Interviewer: The target is the molybdopterin synthase sulfur carrier subunit: MKIYARFFALYRERVGQTMVEMDLPEDATVADLVDDVLKRWPDFSPEPSKIVTAANKEYVKHTHVLEDGDEVAFIPPVSGGA

The starting antibody Fv is: VH: QVQLQESGPGLVKPSETLSLTCTVSGFSEGFYEVHWVRQAPGKGLEWLGVIVGRIGTEYNTPFTSRLTISVDTSKNQFSLKLSSVTAADTAVYYCARFGKLALEHWGQGTLVTVSS VL: EIVLTQSPDFQSVTPKEKVTITCRASQSVGKFLHWYQQKPDQSPKLLIKHASTLESGIPSRFSGSGSGTDFTLTINSLEAEDAATYYCQQNEVGPYTFGQGTKLEIK

Modelled complex:
Amino acid sequence: MKIYARFFALYRERVGQTMVEMDLPEDATVADLVDDVLKRWPDFSPEPSKIVTAANKEYVKHTHVLEDGDEVAFIPPVSGGA
Amino acid sequence: QVQLQESGPGLVKPSETLSLTCTVSGFSEGFYEVHWVRQAPGKGLEWLGVIVGRIGTEYNTPFTSRLTISVDTSKNQFSLKLSSVTAADTAVYYCARFGKLALEHWGQGTLVTVSS
Amino acid sequence: EIVLTQSPDFQSVTPKEKVTITCRASQSVGKFLHWYQQKPDQSPKLLIKHASTLESGIPSRFSGSGSGTDFTLTINSLEAEDAATYYCQQNEVGPYTFGQGTKLEIK
């Protein structure tokens, strides 16, 4: 099953890309996707269970079941940065 | 179903700020991703930048000091401001919504001419 | 910045012929390469996304192929309405970039 991960701001800097194609088993969840991202980029997030995600432009929980071709955006915290 | 419409002045004087609005309708999602692209007369497409919901903006490198993209979420209105314009900024300006993987919905475009 | 170079810049073509347009990226973009059609005085229209996926409502005479750095848009049995400028675009790595365009005219 092909899933398209999208990264923004600090997540994009950690990954080095805005779009990544990921292979996941059938019926994989967003949690499974997050685990694979952390496997590939171990320093991606100190609290993986709190990462905000959106599938196909809709905010979803990590229990959300993915479908082939889904696009999942990884939403970083709003930064006020100075 | 999703519709985008650019609006703003057609003529801007050199050194001033170009200011455009993109109104998005037919859209019920709480997560927005809107890109701006321009096309100088007789030339190709040039990506200017993107705004993604609450996450913020990313700008093409030549524009990082002059470009501001913003959103008024209460009105579903996206704004582009380009400061210190020159004749080289004369172009048709498009707003486009990022769909799945690519820019699926485009506005009709609005011509902005920078002239003395 | 990833530079996309299209070939040819311009081509005069006869209806019903097969047309091939290429796009070469300065570094790999995987399959995150998309094709747009722009007719005179119109906005760009998405034709093909992710190298080879035909967008809904686009005629099956259009197809795309490639991965990495070399991509091809093919029009089988060209029709007069296909006279337009075609752009490739990548979004694997910001900033997003477009090819310089390929203009097709009908003879």
């Amino acid at each position: 099953m092909k899933i398209y991960a999208r990264f923004f701001a600090l997540y994009r800097e950690r990954v080095g890309q805005t779009m990544v194609e990921m292979d996941l088993p059938e019926d994989a969840t967003v949690a499974d996707l997050v685990d694979d991202v952390l496997k590939r980029w171990p320093d991606f997030s100190p609290e993986p269970s709190k990462i905000v995600t959106a599938a196909n432009k809709e905010y979803v929980k990590h229990t959300h079941v993915l479908e082939d071709g889904d696009e999942v955006a990884f939403i970083p915290p709003v930064s006020g940065g100075a | 179903q999703v519709q985008l419409q650019e609006s703003g002045p057609g003529l801007v004087k050199p050194s001033e700020t170009l200011s455009l609005t993109c109104t998005v309708s037919g859209f019920s999602e709480g997560f927005y991703e809107v890109h701006w692209v321009r096309q100088a007369p007789g030339k190709g497409l040039e990506w200017l930048g993107v705004i993604v919901g609450r996450i913020g903006t990313e700008y093409n490198t030549p524009f990082t000091s002059r470009l501001t993209i913003s959103v008024d979420t209460s009105k579903n209105q996206f704004s582009l401001k380009l400061s210190s314009v020159t004749a080289a900024d004369t172009a048709v300006y498009y707003c486009a919504r990022f769909g799945k993987l690519a820019l699926e919905h485009w506005g009709q475009g609005t011509l902005v001419t920078v002239s003395s | 910045e990833i530079v996309l170079t299209q070939s040819p810049d311009f081509q005069s073509v006869t209806p019903k012929e097969k047309v091939t347009i290429t796009c070469r990226a300065s570094q790999s973009v995987g399959k995150f390469l998309h094709w747009y059609q722009q007719k005179p005085d119109q906005s760009p229209k998405l034709l093909i996304k992710h190298a080879s996926t035909l967008e809904s409502g686009i005629p099956s005479r259009f197809s795309g192929s490639g991965s990495g750095t070399d991509f091809t848009l093919t029009i089988n049995s060209l029709e007069a309405e296909d006279a337009a400028t075609y752009y490739c675009q990548q979004n694997e790595v910001g900033p997003y970039t477009f090819g310089q365009g390929t203009k097709l005219e009908i003879k």

Where do they meet?

Designer: Numbering each chain sequentially, heavy-chain loops cover target Phe8, Tyr59 and Ile75 and pair acids with target Arg6, Arg12 and Lys57. Light-chain loops meet target Tyr4 and Thr18 through Glu21. All structures and outcomes here are computed, not measured.

Interviewer: Does heavy-chain R97V+K100L with light-chain E92D improve or spoil binding?

Designer: It is predicted to spoil it. Heavy-chain Lys100 and light-chain Glu92 originally hydrogen-bond to target Gly69 and Thr18, respectively. The mutant cannot be placed reliably, so contacts offer no explanation.

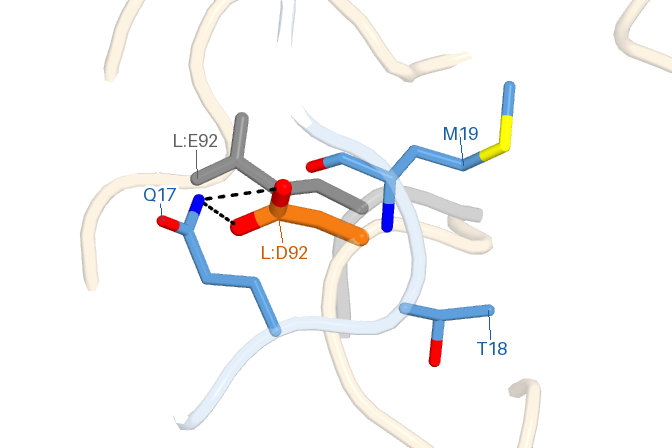
Light-chain E92D beside target Gln17, Thr18 and Met19, with the old side chain gray, the new orange and the target blue. Each close-up shows one of several predicted models, with close polar atoms joined by dashes; some don't hold up in repeat predictions, and the text doesn't count them.

Interviewer: With heavy-chain G30S+V52F, would binding suffer?

Designer: No, predicted binding improves greatly, making this the current lead. Where glycine grazed target Tyr59, serine hydrogen-bonds with target Lys57, Glu58 and Tyr59. Phenylalanine extends valine's hydrophobic contact with target Phe8 to Ile75 and Pro76, which heavy-chain Ile55 releases. Either mutation could drive the gain.

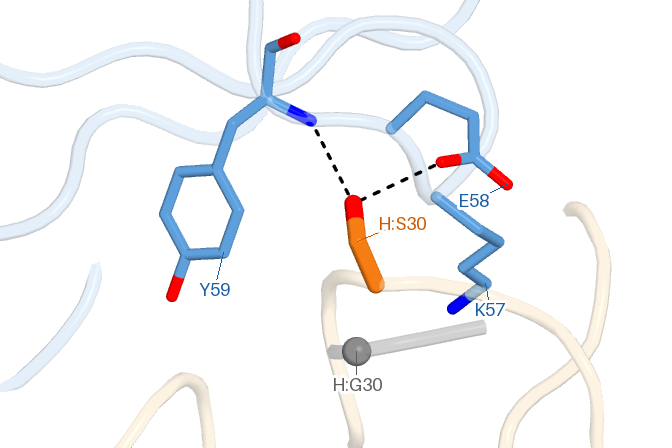
Heavy-chain G30S beside target Lys57, Glu58 and Tyr59.

Interviewer: Does heavy-chain S30Q+F98D strengthen binding?

Designer: No, modelled binding gets much weaker. The longer glutamine loses serine's hydrogen bonds. Aspartate trades ring packing against target Arg6 for a salt bridge to Lys57, but target Glu71 may repel it.

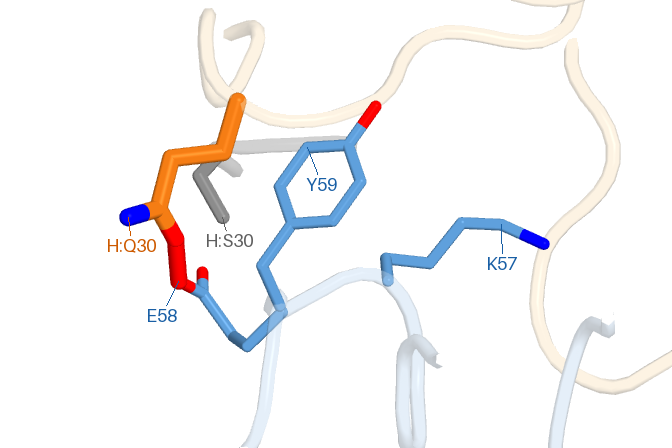
Heavy-chain S30Q beside target Lys57, Glu58 and Tyr59.

Interviewer: Does heavy-chain E33Q+E58W+L101V hurt binding?

Designer: Yes, badly, in the prediction. Removing both glutamates forfeits salt bridges to target Arg6, Lys57 and Arg12, a plausible cause, though no dependable pose supports it.

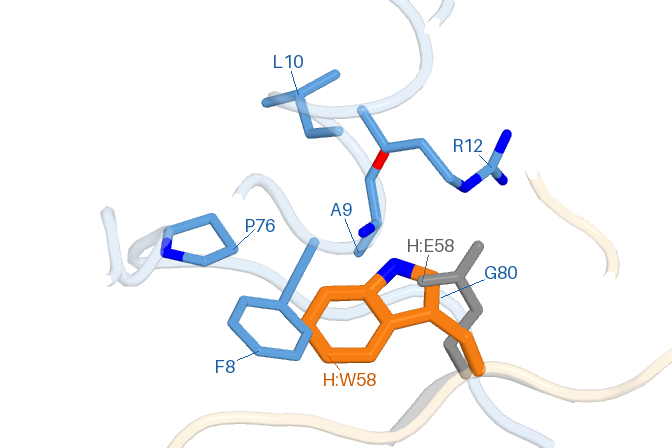
Heavy-chain E58W, overlaid on the earlier pose, near target Phe8, Ala9 and Arg12.

Interviewer: Is light-chain E92N bad news?

Designer: Yes, for predicted binding. Asparagine keeps the backbone bonds to target Thr18 and replaces packing against target Gln17 with a hydrogen bond, so the contacts leave the loss unexplained.

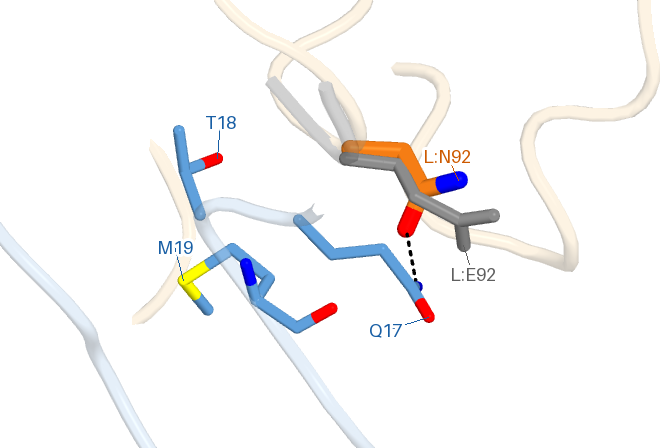
Light-chain E92N beside target Gln17, Thr18 and Met19.

Interviewer: Does light-chain G94L tend to improve or spoil binding?

Designer: It improves computed binding and joins the current lead. Glycine hardly reaches target Arg12 and Thr18, while leucine rests against both. That packing apparently outweighs losses elsewhere, including heavy-chain Glu33's salt bridge to target Lys57.

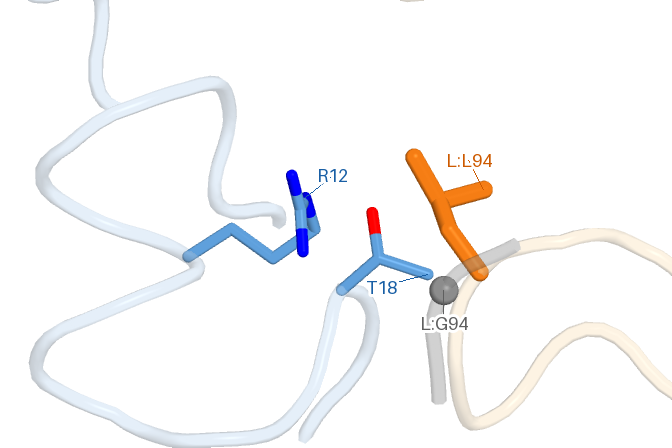
Light-chain G94L beside target Arg12 and Thr18.

Interviewer: Would binding suffer with heavy-chain S28A+F31N and light-chain F32I?

Designer: Yes, it is expected to suffer severely, and no trustworthy pose emerges. Losing two rings may be why: heavy-chain Phe31 covers the target's patch around Phe8 and Ile75, and light-chain Phe32 covers target Tyr4 and Met19 through Glu21.

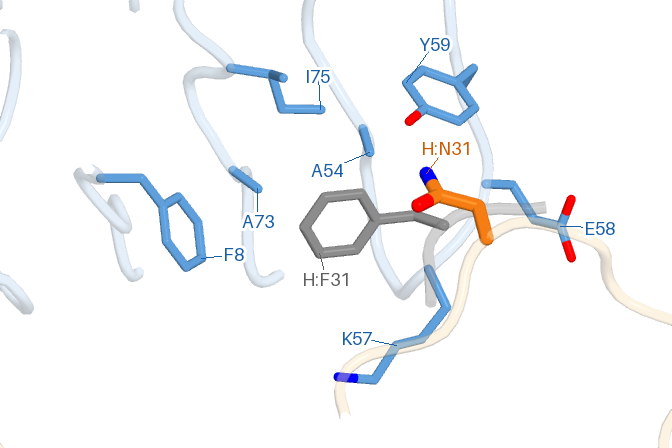
Heavy-chain F31N, overlaid on the earlier pose, near target Phe8, Tyr59 and Ile75.

Interviewer: Does heavy-chain F98D+G99N strengthen binding?

Designer: No, predicted binding weakens, and the pose shifts. Aspartate replaces ring packing with salt bridges to target Arg6 and Lys57, yet lies near the target's acidic Glu71. Asparagine loses glycine's backbone bond to target Lys57. Both may contribute.

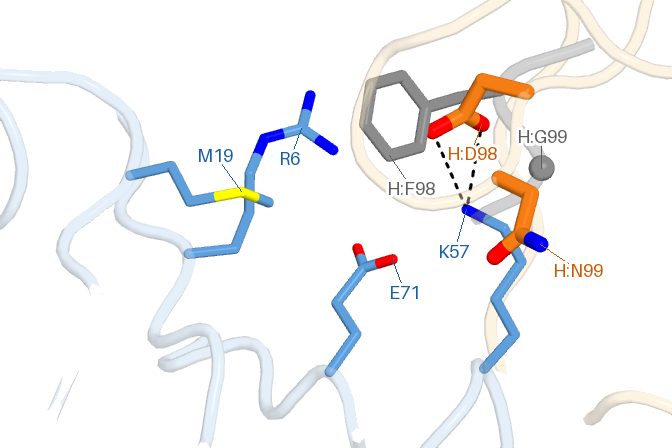
Heavy-chain F98D+G99N beside target Arg6, Lys57 and Glu71.

Interviewer: Does heavy-chain G99N+L101Y hurt?

Designer: Yes, modelled binding falls sharply. Glycine's bond to target Lys57 goes again. Tyrosine retains leucine's contact with target Tyr4 but loses Met19 and the backbone bond to Glu71. Perhaps this loop accommodates extra bulk poorly.

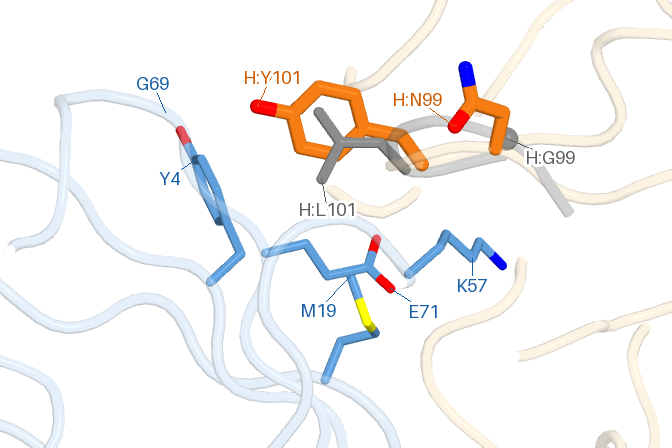
Heavy-chain G99N+L101Y beside target Tyr4, Met19, Lys57 and Glu71.

Interviewer: Is light-chain E92Q+Y96W bad news?

Designer: Neither good nor bad, by prediction, so the current lead stays. Glutamine preserves the backbone bonds to target Thr18, and tryptophan leans on target Arg6, which tyrosine only brushed. Packing lost elsewhere may offset that.

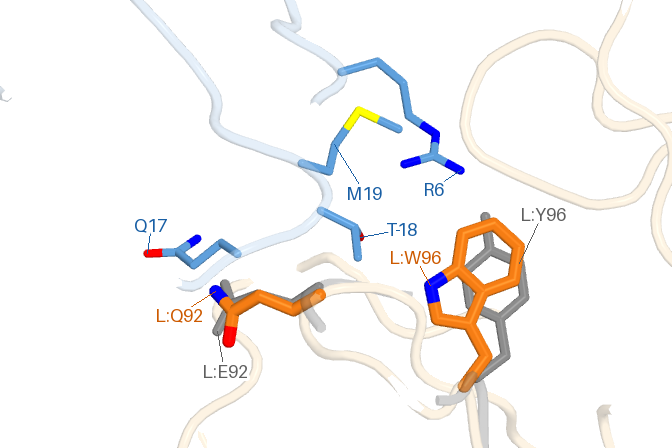
Light-chain E92Q+Y96W beside target Arg6, Gln17 and Thr18.

Interviewer: Does heavy-chain G99N with light-chain E92N improve or spoil binding?

Designer: It spoils computed binding badly. The heavy-chain asparagine loses the bond to target Lys57, while the light-chain one gains a bond to target Gln17 but drops one to Met19. E92N already hurt alone, so it probably shares the blame.

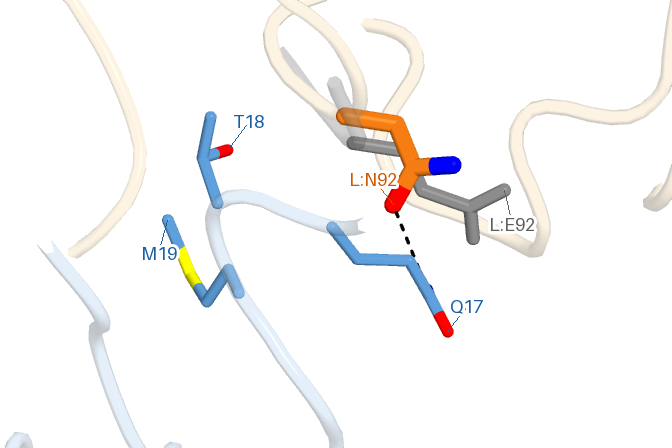
Light-chain E92N beside target Gln17, Thr18 and Met19.

Interviewer: With heavy-chain I55R and light-chain E92Q+Y96W, would binding suffer?

Designer: No, predicted binding improves, and all three enter the current lead. The light-chain pair alone was neutral, which points to I55R in this setting. Yet isoleucine only skims target Ser79, and arginine holds no steady contact. Light-chain Trp96 now hydrogen-bonds to target Thr18, but arginine's role remains unexplained.

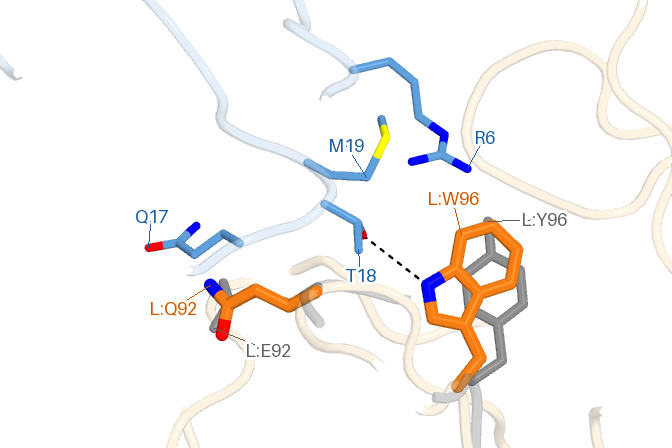
Light-chain E92Q+Y96W beside target Arg6, Gln17 and Thr18.

Interviewer: Does heavy-chain E58D strengthen binding?

Designer: No, modelled binding stays about the same, and glutamate is kept. The shorter acid loses contact with target Phe8 but retains the Arg12 salt bridge and the bond to Ala9's backbone, which seems sufficient.

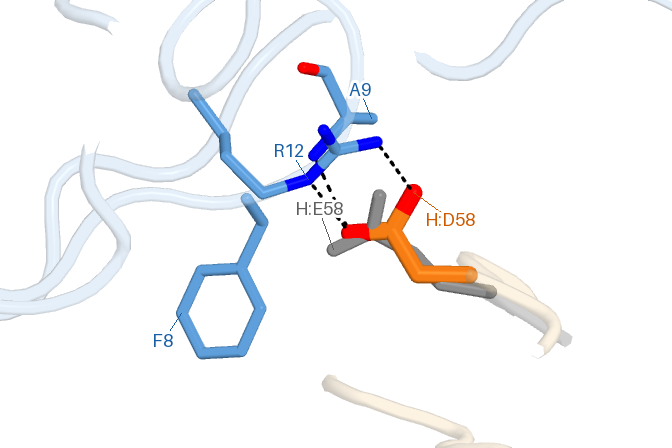
Heavy-chain E58D beside target Phe8, Ala9 and Arg12.

Interviewer: Does heavy-chain E58Y hurt?

Designer: Yes, the predicted loss is large. Tyrosine gives up both polar interactions and scarcely meets target Arg12. Since aspartate is tolerated, charge appears to matter more than exact length.

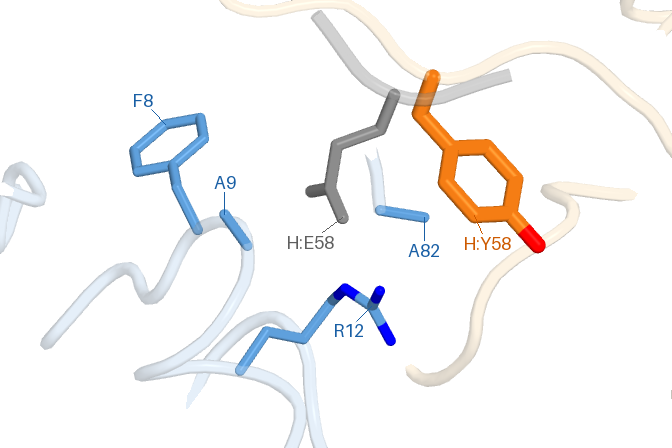
Heavy-chain E58Y beside target Phe8, Ala9 and Arg12.

Interviewer: Is heavy-chain E58F+F98D with light-chain H50M bad news?

Designer: Yes, very bad for computed binding. Phenylalanine loses the salt bridge to target Arg12, aspartate again approaches target Glu71, and methionine lacks histidine's hydrogen bond to target Glu21. Their shares cannot be separated.

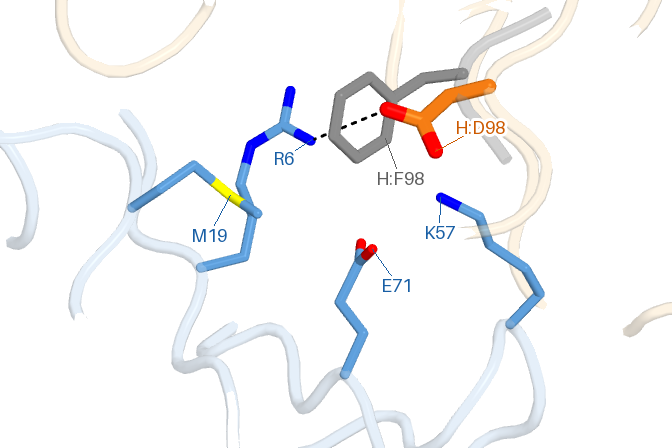
Heavy-chain F98D beside target Arg6, Lys57 and Glu71.

Interviewer: Does heavy-chain F31Y+F98W improve or spoil binding?

Designer: It is expected to spoil it. Tyrosine loses target Phe8, Ala73 and the backbone bond to Lys57, perhaps because its hydroxyl suits that largely nonpolar patch poorly. Tryptophan adds a hydrogen bond to target Glu71, but its own effect is unknown.

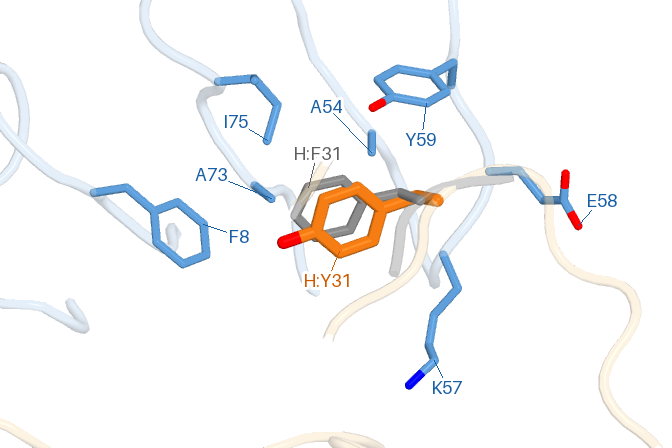
Heavy-chain F31Y beside target Phe8, Lys57 and Ala73.

Interviewer: Would binding suffer with heavy-chain F31S+R97N and light-chain L94R?

Designer: Yes, predicted binding suffers greatly. Serine gives up packing against target Phe8, Ala54, Ala73 and Ile75, and the new arginine brings positive charge close to target Arg12. Both plausibly cost something. Heavy-chain position 97 stays peripheral.

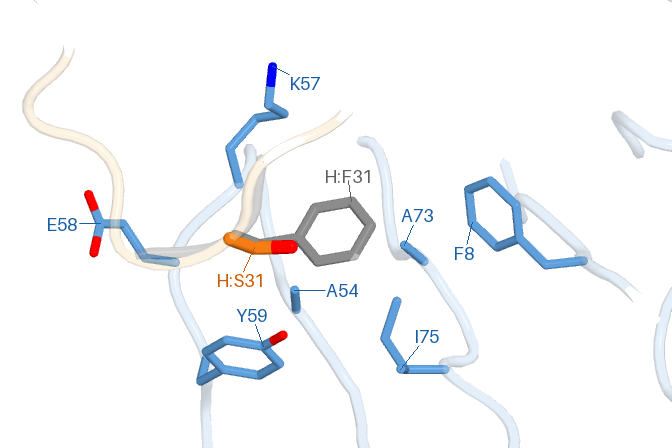
Heavy-chain F31S beside target Phe8, Ala54, Ala73 and Ile75.

Interviewer: Which design ranks best overall?

Designer: The one carrying heavy-chain G30S+V52F+I55R and light-chain E92Q+G94L+Y96W. It is predicted to bind far better than the start, with a confidently modelled interface: VH: QVQLQESGPGLVKPSETLSLTCTVSGFSESFYEVHWVRQAPGKGLEWLGVIFGRRGTEYNTPFTSRLTISVDTSKNQFSLKLSSVTAADTAVYYCARFGKLALEHWGQGTLVTVSS VL: EIVLTQSPDFQSVTPKEKVTITCRASQSVGKFLHWYQQKPDQSPKLLIKHASTLESGIPSRFSGSGSGTDFTLTINSLEAEDAATYYCQQNQVLPWTFGQGTKLEIK

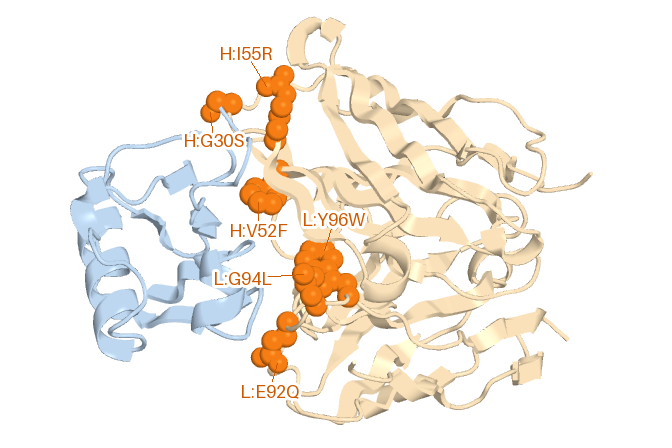
The final complex, with the target pale blue, the binder pale orange and side chains differing from the start as orange spheres.

Interviewer: What does this target want from a binder?

Designer: On the heavy chain, the predictions favor Ser30 hydrogen-bonding along target Lys57 to Tyr59, and phenylalanines at 31 and 52 against target Phe8. They favor acids facing the target's basic residues: heavy-chain Glu33 for Arg6 and Lys57, and either acid at heavy-chain 58 for Arg12. Heavy-chain Phe98, Gly99 and Leu101 supply backbone bonds to target Lys57 and Glu71.

On the light chain, they favor Phe32 and His50 over target Tyr4, hydrophobic leucine at 94, and glutamate or glutamine at 92. Heavy-chain Arg55 seems to help alongside light-chain Gln92 and Trp96.

They disfavor aromatics at heavy-chain 58 and asparagine at light-chain 92. Less certainly, because these mutations come in groups, they disfavor replacing heavy-chain Phe31 or Gly99, aspartate at heavy-chain 98, and arginine at light-chain 94.